The target is the DNA repair protein Rad52 from Acidobacteriota.

Target sequence: MNLENTQVKEKLTAAIESSEDANNILDFPSKLRKLRKVIDPGLIKRRETRLDGIVRSVDYIEWHTVADILDETASSWTHSVKDVRQIGGIVTVIVAITIDGVTREGMGTGAAKSETGIKKAEHDALKRAAVKFGIARDLYRRDASETVIDVEIERQKDDALPNDPMARTLSDLVTGKQLRMIYALYRELGLEANDECDRHMGCRIDELSKKAASDLIGHLQNQKNDRPVDRPAPLRRAG

Starting binder sequence: SEEELEEIFEEMTQYIKNGLEDFMNSDDPNVESLFFFFLMKMRRVAREFFGNNEELYESMQILLASVAEEFLEHLRRRRR

Predicted structure:
């Protein structure tokens, strides 16, 4: 009896079987369609805000309503706080939501020296991460001029790359040829490929669409061309 | 252990290839979406085992992309 691979097979099977339930993984497109549906108007709240002396009506959705929607539609969902930073008088929070192995991040802000502001930042980050899965996307769609903080944060996070870089279908998915080229380019630039792609695109390299991968390749080639041509060899400077 | 990770890689490769064959033989009208989620599941499992080994992780990502391209060629031949 050959048992040498039995422990390896058991470990792999256990990892696969934790997600072997076809309902959670095979139903992800159905989950996305349900998450993208227009929110029941009864769940949408309205508040008035004063900005520059102008009273405006702003529609919003509560963070616990977002959590309820995720619980009902994508019960496998999890979340984690990825980062908390202070930038001047503003605290920023990054929250990641994971559904069936797909992770998307949102950034929220709040007042740095207020207990309420920190909680608002976390809840805002959760809502913005959920928007990337489609929840209440129509409420949070804004042009850049009306959401200064959100726009500034997105601009710092996303250079000139697509806002939705993930493949939606199998036929749109990054190719092996593109993957090899992206890894080679990051290696030439001395960058950690998966970390840098996640930071810039908000997704992993193997999740990219063909178009986003092509755009990324062009971006990285331009960065390589901008490096000094007359750079000394690193080993000679160690001396 | 490094030896154990390489054995897991080989077993996972075979699992992925067996899955490809199963999906190519399926008549389910949603087979493309189902295969897409199979790939996403495999990417999650790959991160669990190989996330700290760049060479194995890169190799698995390339394998999964190759398998996806093969499945798409299969679908094109069926003219759905």
């Amino acid at each position: 009896m050959n048992l040498e691979n039995t422990q390896v097979k058991e470990k792999l099977t256990a990892a696969i079987e934790s997600s072997e339930d076809a309902n959670n993984i095979l139903d992800f497109p159905s989950k996305l369609r349900k998450l993208r549906k227009v929110i029941d108007p009864g769940l949408i709240k309205r508040r008035e805000t004063r900005l520059d002396g102008i009273v405006r009506s702003v529609d919003y959705i509560e963070w616990h309503t977002v959590a309820d929607i995720l619980d009902e539609t994508a019960s496998s969902w999890t979340h984690s706080v990825k980062d908390v930073r202070q930038i001047g008088g503003i605290v920023t929070v990054i929250v990641a939501i994971t559904i069936d192995g797909v992770t998307r991040e949102g950034m929220g802000t709040g007042a740095a020296k207020s207990e309420t502001g920190i909680k608002k930042a976390e809840h805002d980050a959760l809502k913005r991460a959920a928007v990337k899965f489609g929840i209440a996307r129509d409420l949070y769609r804004r042009d850049a001029s009306e959401t200064v903080i959100d726009v500034e944060i997105e601009r710092q996070k996303d250079d000139a790359l697509p806002n939705d870089p993930m493949a939606r279908t199998l036929s749109d998915l990054v190719t092996g040829k593109q993957l090899r080229m992206i890894y080679a380019l990051y290696r030439e630039l001395g960058l950690e490929a998966n970390d840098e792609c996640d930071r810039h695109m908000g997704c992993r390299i193997d999740e990219l669409s063909k178009k986003a991968a092509s755009d990324l390749i062009g971006h990285l080639q331009n960065q390589k061309n901008d490096r000094p041509v007359d750079r000394p060899a690193p080993l000679r400077r160690a001396g | 252990s490094e030896e154990e990770l390489e054995e897991i890689f080989e077993e996972m490769t075979q699992y992925i290839k067996n899955g490809l064959e199963d999906f190519m033989n399926s008549d389910d009208p949603n087979v493309e979406s189902l295969f897409f989620f199979f790939l996403m599941k495999m990417r999650r499992v790959a991160r669990e085992f190989f996330g700290n080994n760049e060479e194995l992780y890169e190799s698995m990502q390339i394998l999964l992309a190759s398998v996806a391209e093969e499945f798409l060629e299969h679908l094109r031949r069926r003219r759905r």

Every structure and binding outcome here is a computed prediction, and none comes from a laboratory measurement.

## Mutant 1

Is the L39H mutant predicted to bind less well than the starting design?

Prediction: No, it binds better and becomes the working design. In binder helix 2, His39 only grazes target Leu170 and Leu173, as leucine did. Target Leu170 gains binder Ala68 as a partner and loses binder Glu32, an exchange that does not clearly explain the improvement.

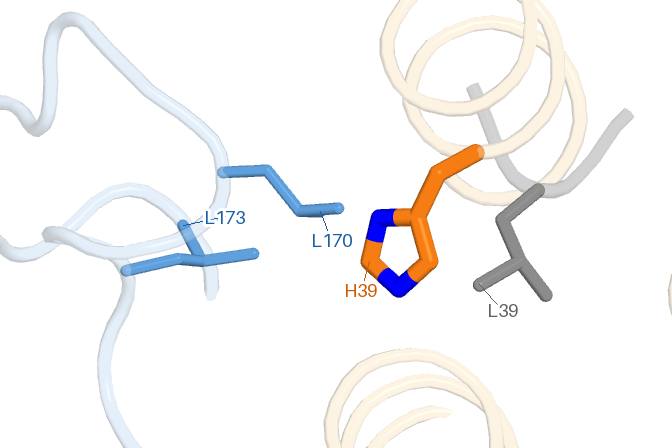
L39H beside target Leu170 and Leu173, with the old side chain gray, the new one orange and target residues blue. Only one of the repeated predictions is pictured each time, with dashes for its possible hydrogen bonds; the description keeps to bonds found in a majority of the models.

## Mutant 2

Suppose E54Q is present. Is this expected to be a poorer binder?

Prediction: No, about as good, and the working design keeps Glu54. This helix 3 residue sits near the like charge of target Glu192. Neutral glutamine removes that pairing but only brushes target Tyr183 and Asn194, while binder Tyr57 stops packing on Asn194. Any electrostatic relief seems small or offset.

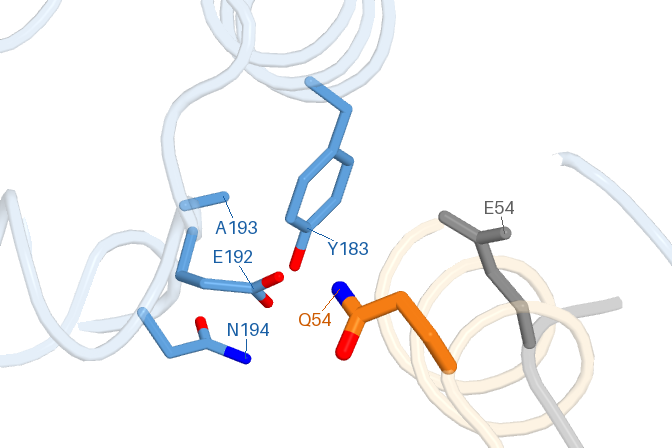
E54Q near target Tyr183, Glu192 and Asn194.

## Mutant 3

Does E3I + Y15K + F36L + I62D undermine the working design's predicted binding?

Prediction: Yes, severely, and the swaps are dropped. Binder Glu3 has no stable contact, but Tyr15 rests on target Ile16, Phe36 on target Arg168, Thr169 and Leu170, and Ile62 on target Arg180. The mutant has no reliable placement. Shrinking or charging three packing residues is a plausible cause, though their shares cannot be separated.

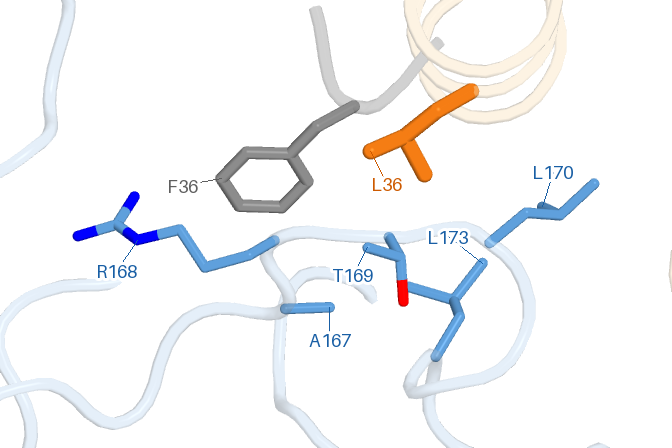
F36L beside target Arg168, Thr169 and Leu170.

## Mutant 4

Is the E54D + A65P mutant predicted to bind less well than the working design?

Prediction: Yes, far less well, so neither swap stays. No dependable complex emerges. Aspartate retains the negative charge that binder Glu54 holds near target Glu192. Binder Ala65 lies lightly against target Val174, Thr175, Gly176 and Leu179. Proline there could distort helix 3, since it lacks a backbone hydrogen-bond donor, but it is not tested alone.

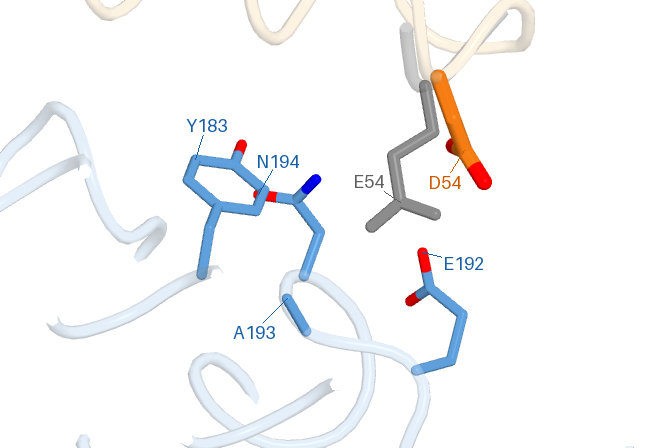
E54D, laid onto the earlier pose, near target Tyr183, Glu192 and Asn194.

## Mutant 5

Suppose Q61I is present. Does the modelled binder become poorer?

Prediction: Yes, poorer, and Gln61 stays. From binder helix 3, it hydrogen-bonds to target Tyr183 and packs against Tyr183 and Asp206. Isoleucine cannot make that side-chain bond, which may be why the mutant's position on the target becomes uncertain.

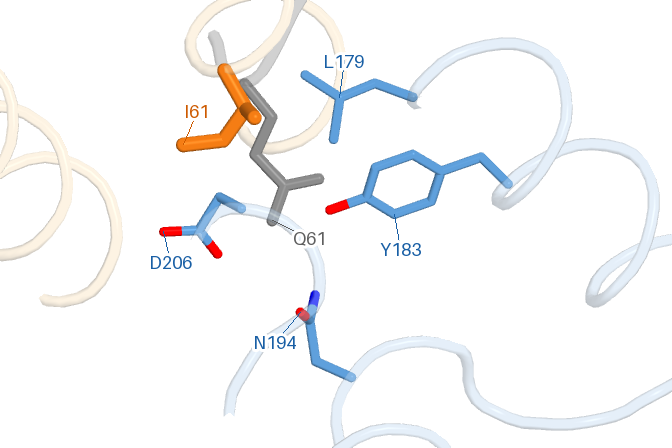
Q61I beside target Tyr183 and Asp206.

## Mutant 6

Does E4K + Q61K undermine what the working design is predicted to do well?

Prediction: Yes, badly, and both swaps are discarded. No trustworthy pose remains. Binder Lys4 reverses the charge that formed a salt bridge with target Lys11. Binder Lys61 can donate hydrogen bonds but lacks the shape and accepting oxygen of the glutamine that meets target Tyr183. Either swap could contribute.

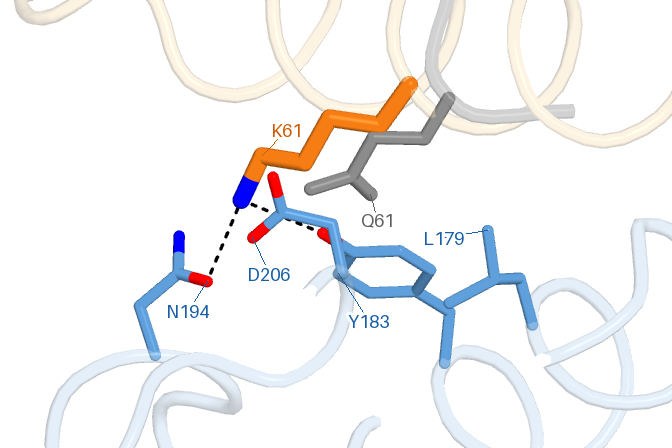
Q61K beside target Tyr183 and Asp206.

## Mutant 7

Is the F36E + A65Q mutant expected to bind less well than the working design?

Prediction: Yes, less well, and it is set aside. A charge replaces the binder ring lying on target Arg168, Thr169 and Leu170, while a longer side chain replaces binder Ala65 near target Gly176. Lost packing or crowding could be responsible, but the placement is too uncertain to tell.

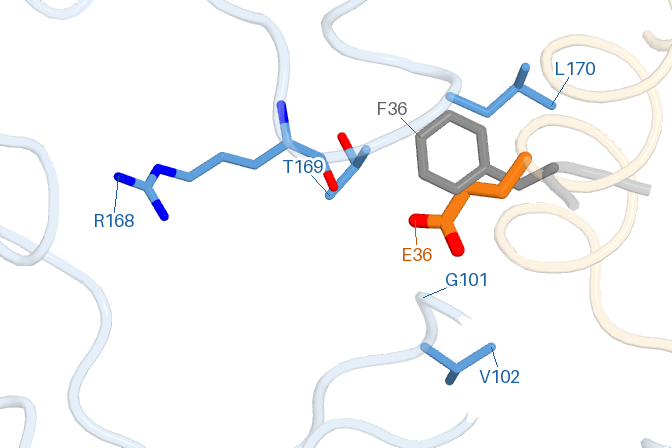
F36E, laid onto the earlier pose, near target Arg168, Thr169 and Leu170.

## Mutant 8

Suppose F36E is present alone. Is this expected to be a poorer binder?

Prediction: Yes, a much poorer one, so binder Phe36 stays. This swap suffices to lose a credible pose, suggesting that the target's Arg168 to Leu170 stretch favors a broad nonpolar ring despite its arginine. The contacts do not explain why the loss is milder with A65Q included.

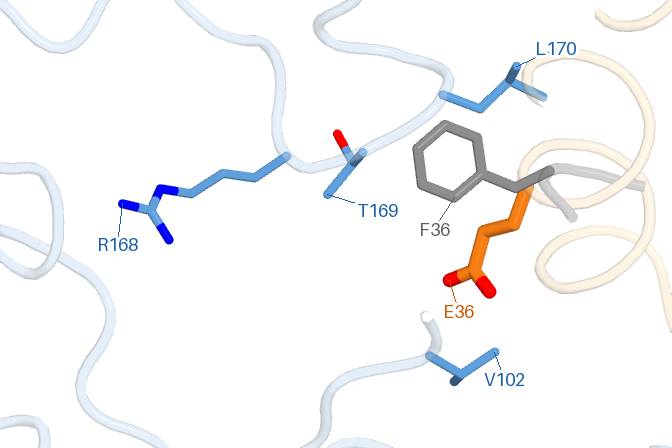
F36E alone, laid onto the earlier pose, beside target Arg168, Thr169 and Leu170.

## Mutant 9

Does E69M undermine the working design's computed binding?

Prediction: Yes, it does, and Glu69 stays. This helix 3 residue packs on target Thr175 and hydrogen-bonds to the backbone of Gly176. Methionine has similar reach but is a poor hydrogen-bond acceptor, a likely reason the mutant cannot be placed with confidence.

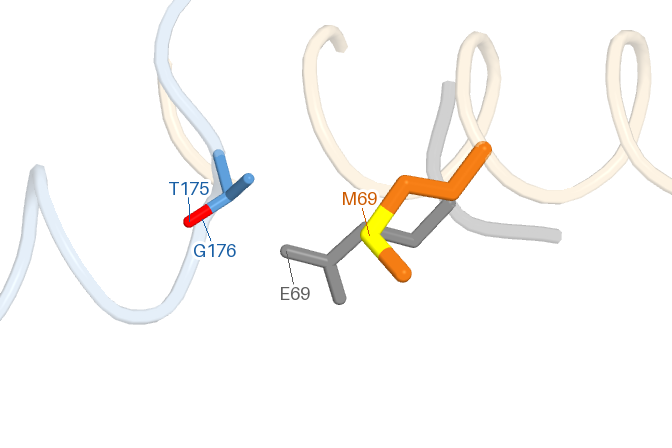
E69M beside target Thr175 and Gly176.

## Mutant 10

Is N30K + R44Y + E69H + F71Y predicted to bind less well than the working design?

Prediction: Yes, less well, and no swap is kept. Binder Asn30 and Arg44 have no lasting target contacts. His69 replaces the carboxylate bonded to target Gly176, and Tyr71 adds a hydroxyl to the ring resting on target Leu170. The resulting pose is unreliable. This fits a need for Glu69 without isolating it.

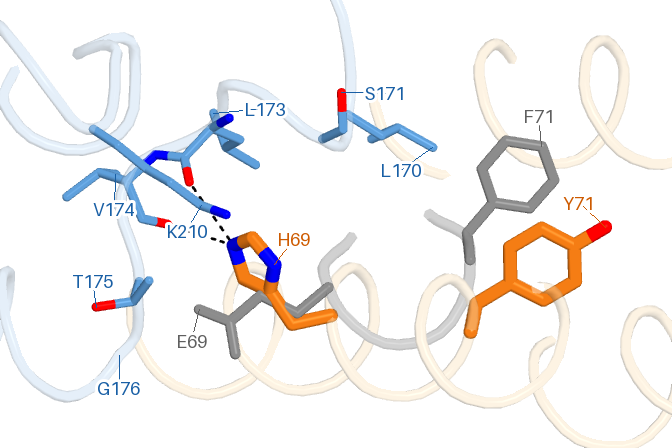
E69H and F71Y near target Leu170, Thr175 and Gly176.

## Mutant 11

Suppose I8L is present. Does the modelled binder become poorer?

Prediction: No, better, and Leu8 joins the working design. In binder helix 1, isoleucine packs on target Val8, whereas leucine also reaches target Leu12. Branching farther from the backbone may suit this nonpolar patch, and leucine generally favors helices. The pose shifts, and binder Met42 and Val45 lose their packing on target Ile16.

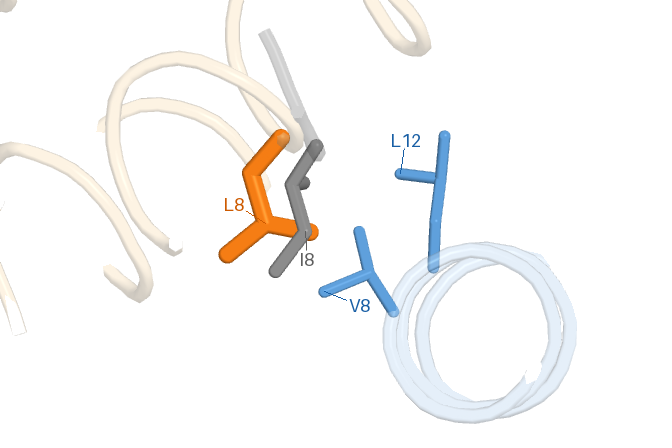
I8L beside target Val8 and Leu12.

## Mutant 12

Does S66E + F71V undermine the working design's predicted binding?

Prediction: No, it builds on it, and both helix 3 swaps carry forward. Binder Ser66 has no regular partner, but Glu66 forms a salt bridge with target Arg180. The smaller Val71 still packs on target Leu170. As the pose shifts, binder His39 settles on target Leu173, and binder Gln61 gains a hydrogen bond to target Asp206 while binder Arg43 loses one. The salt bridge may help, though neither swap is isolated.

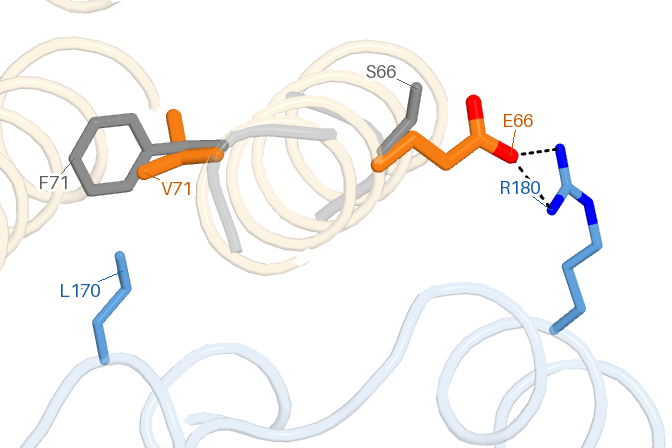
S66E and F71V with target Arg180 and Leu170, the old binder laid onto the new pose.

## Mutant 13

Is E11F + M40V + F49L + Y57L expected to bind less well than the working design?

Prediction: No, it binds better, and all four swaps are kept. Binder Phe11 adds target Asn5 to glutamate's contacts with Val8 and Lys9. Position 40 stays out of steady contact. Binder Leu49 retains target Ala15 but loses Lys11 and Leu12, and binder Leu57 gives up tyrosine's hydrogen bond to target Arg204. Elsewhere, binder Arg47 gains a salt bridge with target Asp206. No single swap can be credited.

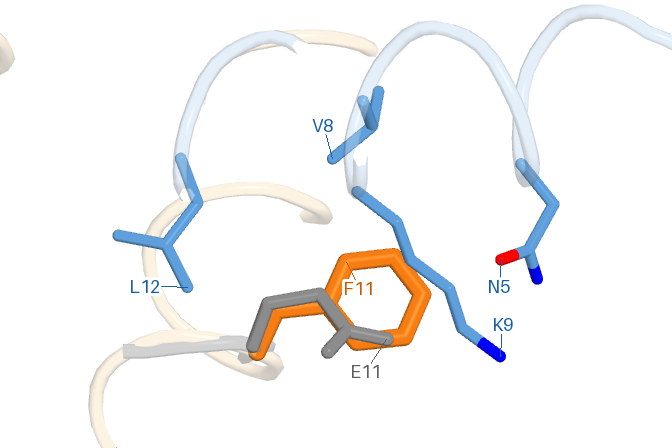
E11F near target Asn5, Val8 and Lys9, the old binder laid onto the new pose.

## Mutant 14

Suppose F11D is present. Is this expected to be a poorer binder?

Prediction: No, about as good, and the working design retains Phe11. Aspartate trades the ring's packing on target Asn5, Val8 and Lys9 for a salt bridge with Lys9. In this pose, either kind of contact appears adequate.

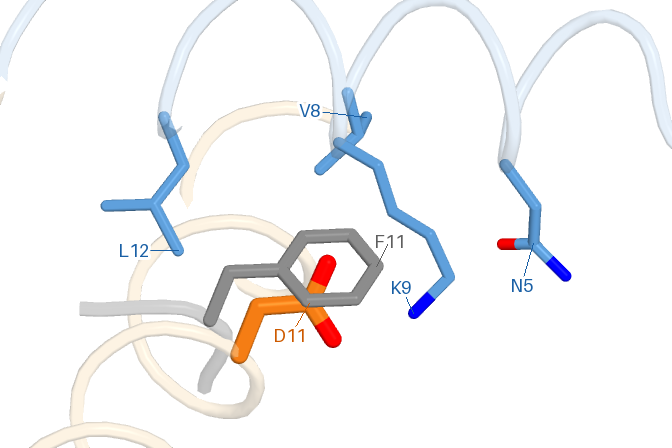
F11D near target Asn5, Val8 and Lys9.

## Mutant 15

Does S1G + K41Q undermine the working design's modelled binding?

Prediction: No, it improves on it, and both swaps carry forward. Binder position 1 has no stable contact before or after. In helix 2, Lys41 hydrogen-bonds to target Ser19 and packs on Ile25, whereas Gln41 lies against target Arg128, Val131 and Tyr140.

The pose changes, with binder helix 1 leaving target Val8 and Lys11 for the target's strands, where binder Glu7 and Leu8 meet Ile87. Removing a positive charge may ease the approach to target Arg128, but the two swaps are not tested separately.

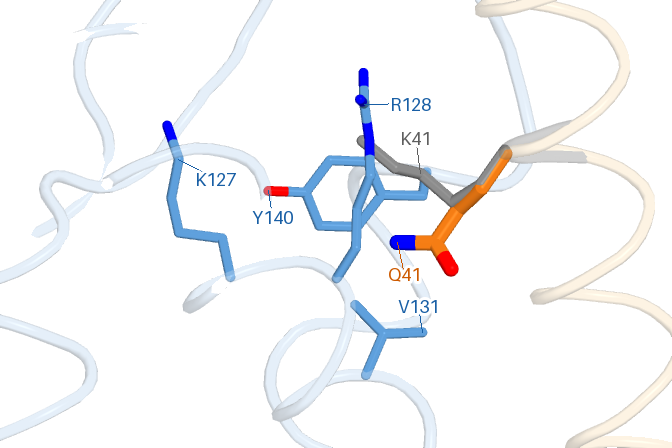
K41Q near target Arg128, Val131 and Tyr140, the old binder laid onto the new pose.

## Mutant 16

Is the F11H mutant predicted to bind less well than the working design?

Prediction: Yes, far less well, so Phe11 stays. Its ring now packs on target Arg85, Ile87, Thr92, Ile94 and Met107. Histidine keeps Arg85 and Thr92, hydrogen-bonding to the latter, but loses the nonpolar partners as the pose shifts. This surface seems to need a large hydrophobic ring, unlike the one where aspartate was tolerated.

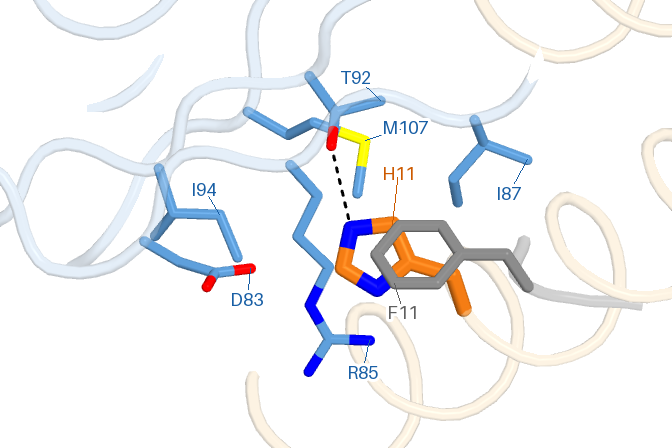
F11H among target Arg85, Ile87, Thr92, Ile94 and Met107.

## Mutant 17

Suppose E4L + F11I + H39V + E58L is present. Does the modelled binder become poorer?

Prediction: Yes, much poorer, and the swaps are dropped. Binder position 4 moves from target Gly88 to Ile87 as the pose shifts. Binder Ile11 only skims target Asp83, Arg85 and Ile94, and binder Val39 loosens histidine's packing on target Leu173. Binder Leu58 keeps target Tyr183 but loses the salt bridge to Arg187. Several losses may add up, so greater hydrophobicity is evidently no guarantee.

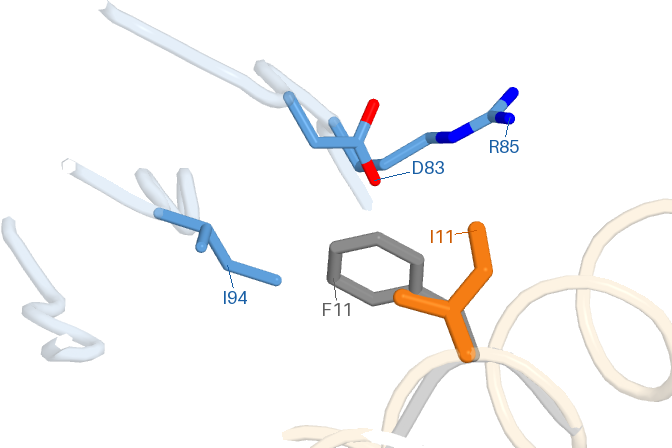
F11I near target Asp83, Arg85 and Ile94, the old binder laid onto the new pose.

## The final design

The overall best is mutant 15, which carries S1G + I8L + E11F + L39H + M40V + K41Q + F49L + Y57L + S66E + F71V. It is predicted to bind far better than the start, with a confidently modelled interface.

Final sequence: GEEELEELFEFMTQYIKNGLEDFMNSDDPNVESLFFFFHVQMRRVARELFGNNEELLESMQILLAEVAEEVLEHLRRRRR

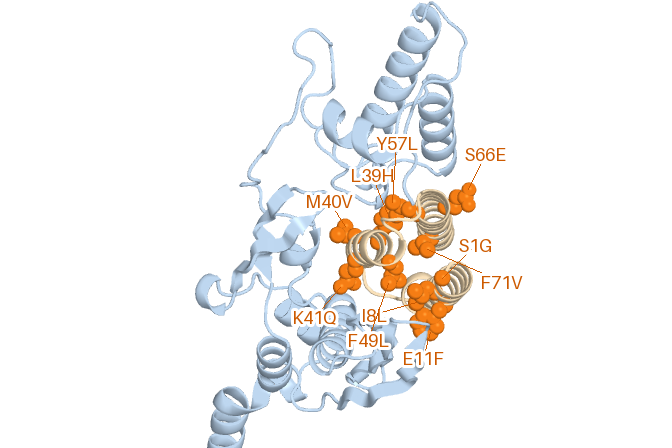
The final complex, with the target pale blue, the binder pale orange and side chains that differ from the start as orange spheres.

## What the target wants

The predictions favor hydrophobic coverage of the target's strands by binder helix 1: Leu8 on Ile87 and Ile90, Phe11 across Ile87, Ile94 and Met107, and Tyr15 alongside, hydrogen-bonding to the backbone of Glu105 and Met107.

In helix 2, they favor aromatic Phe36 against target Arg168 to Leu170 and His39 beside target Leu173. Neutral Gln41 appears to suit the surface around target Arg128, though the evidence comes from a paired swap.

Helix 3 calls for matched polar groups: Gln61 bonding to target Tyr183 and Asp206, and Glu69 to the backbone of target Gly176. Binder Glu58 and Glu66 complement target Arg187 and Arg180, although neither is tested alone.

The predictions argue against a charge replacing Phe36, nonpolar replacements for Gln61 or Glu69, and a smaller or more polar residue at position 11 once it faces the strands. Proline within helix 3 is also suspect. They favor preserving the ring contacts and specific hydrogen bonds, and reconsidering each side chain whenever the pose moves.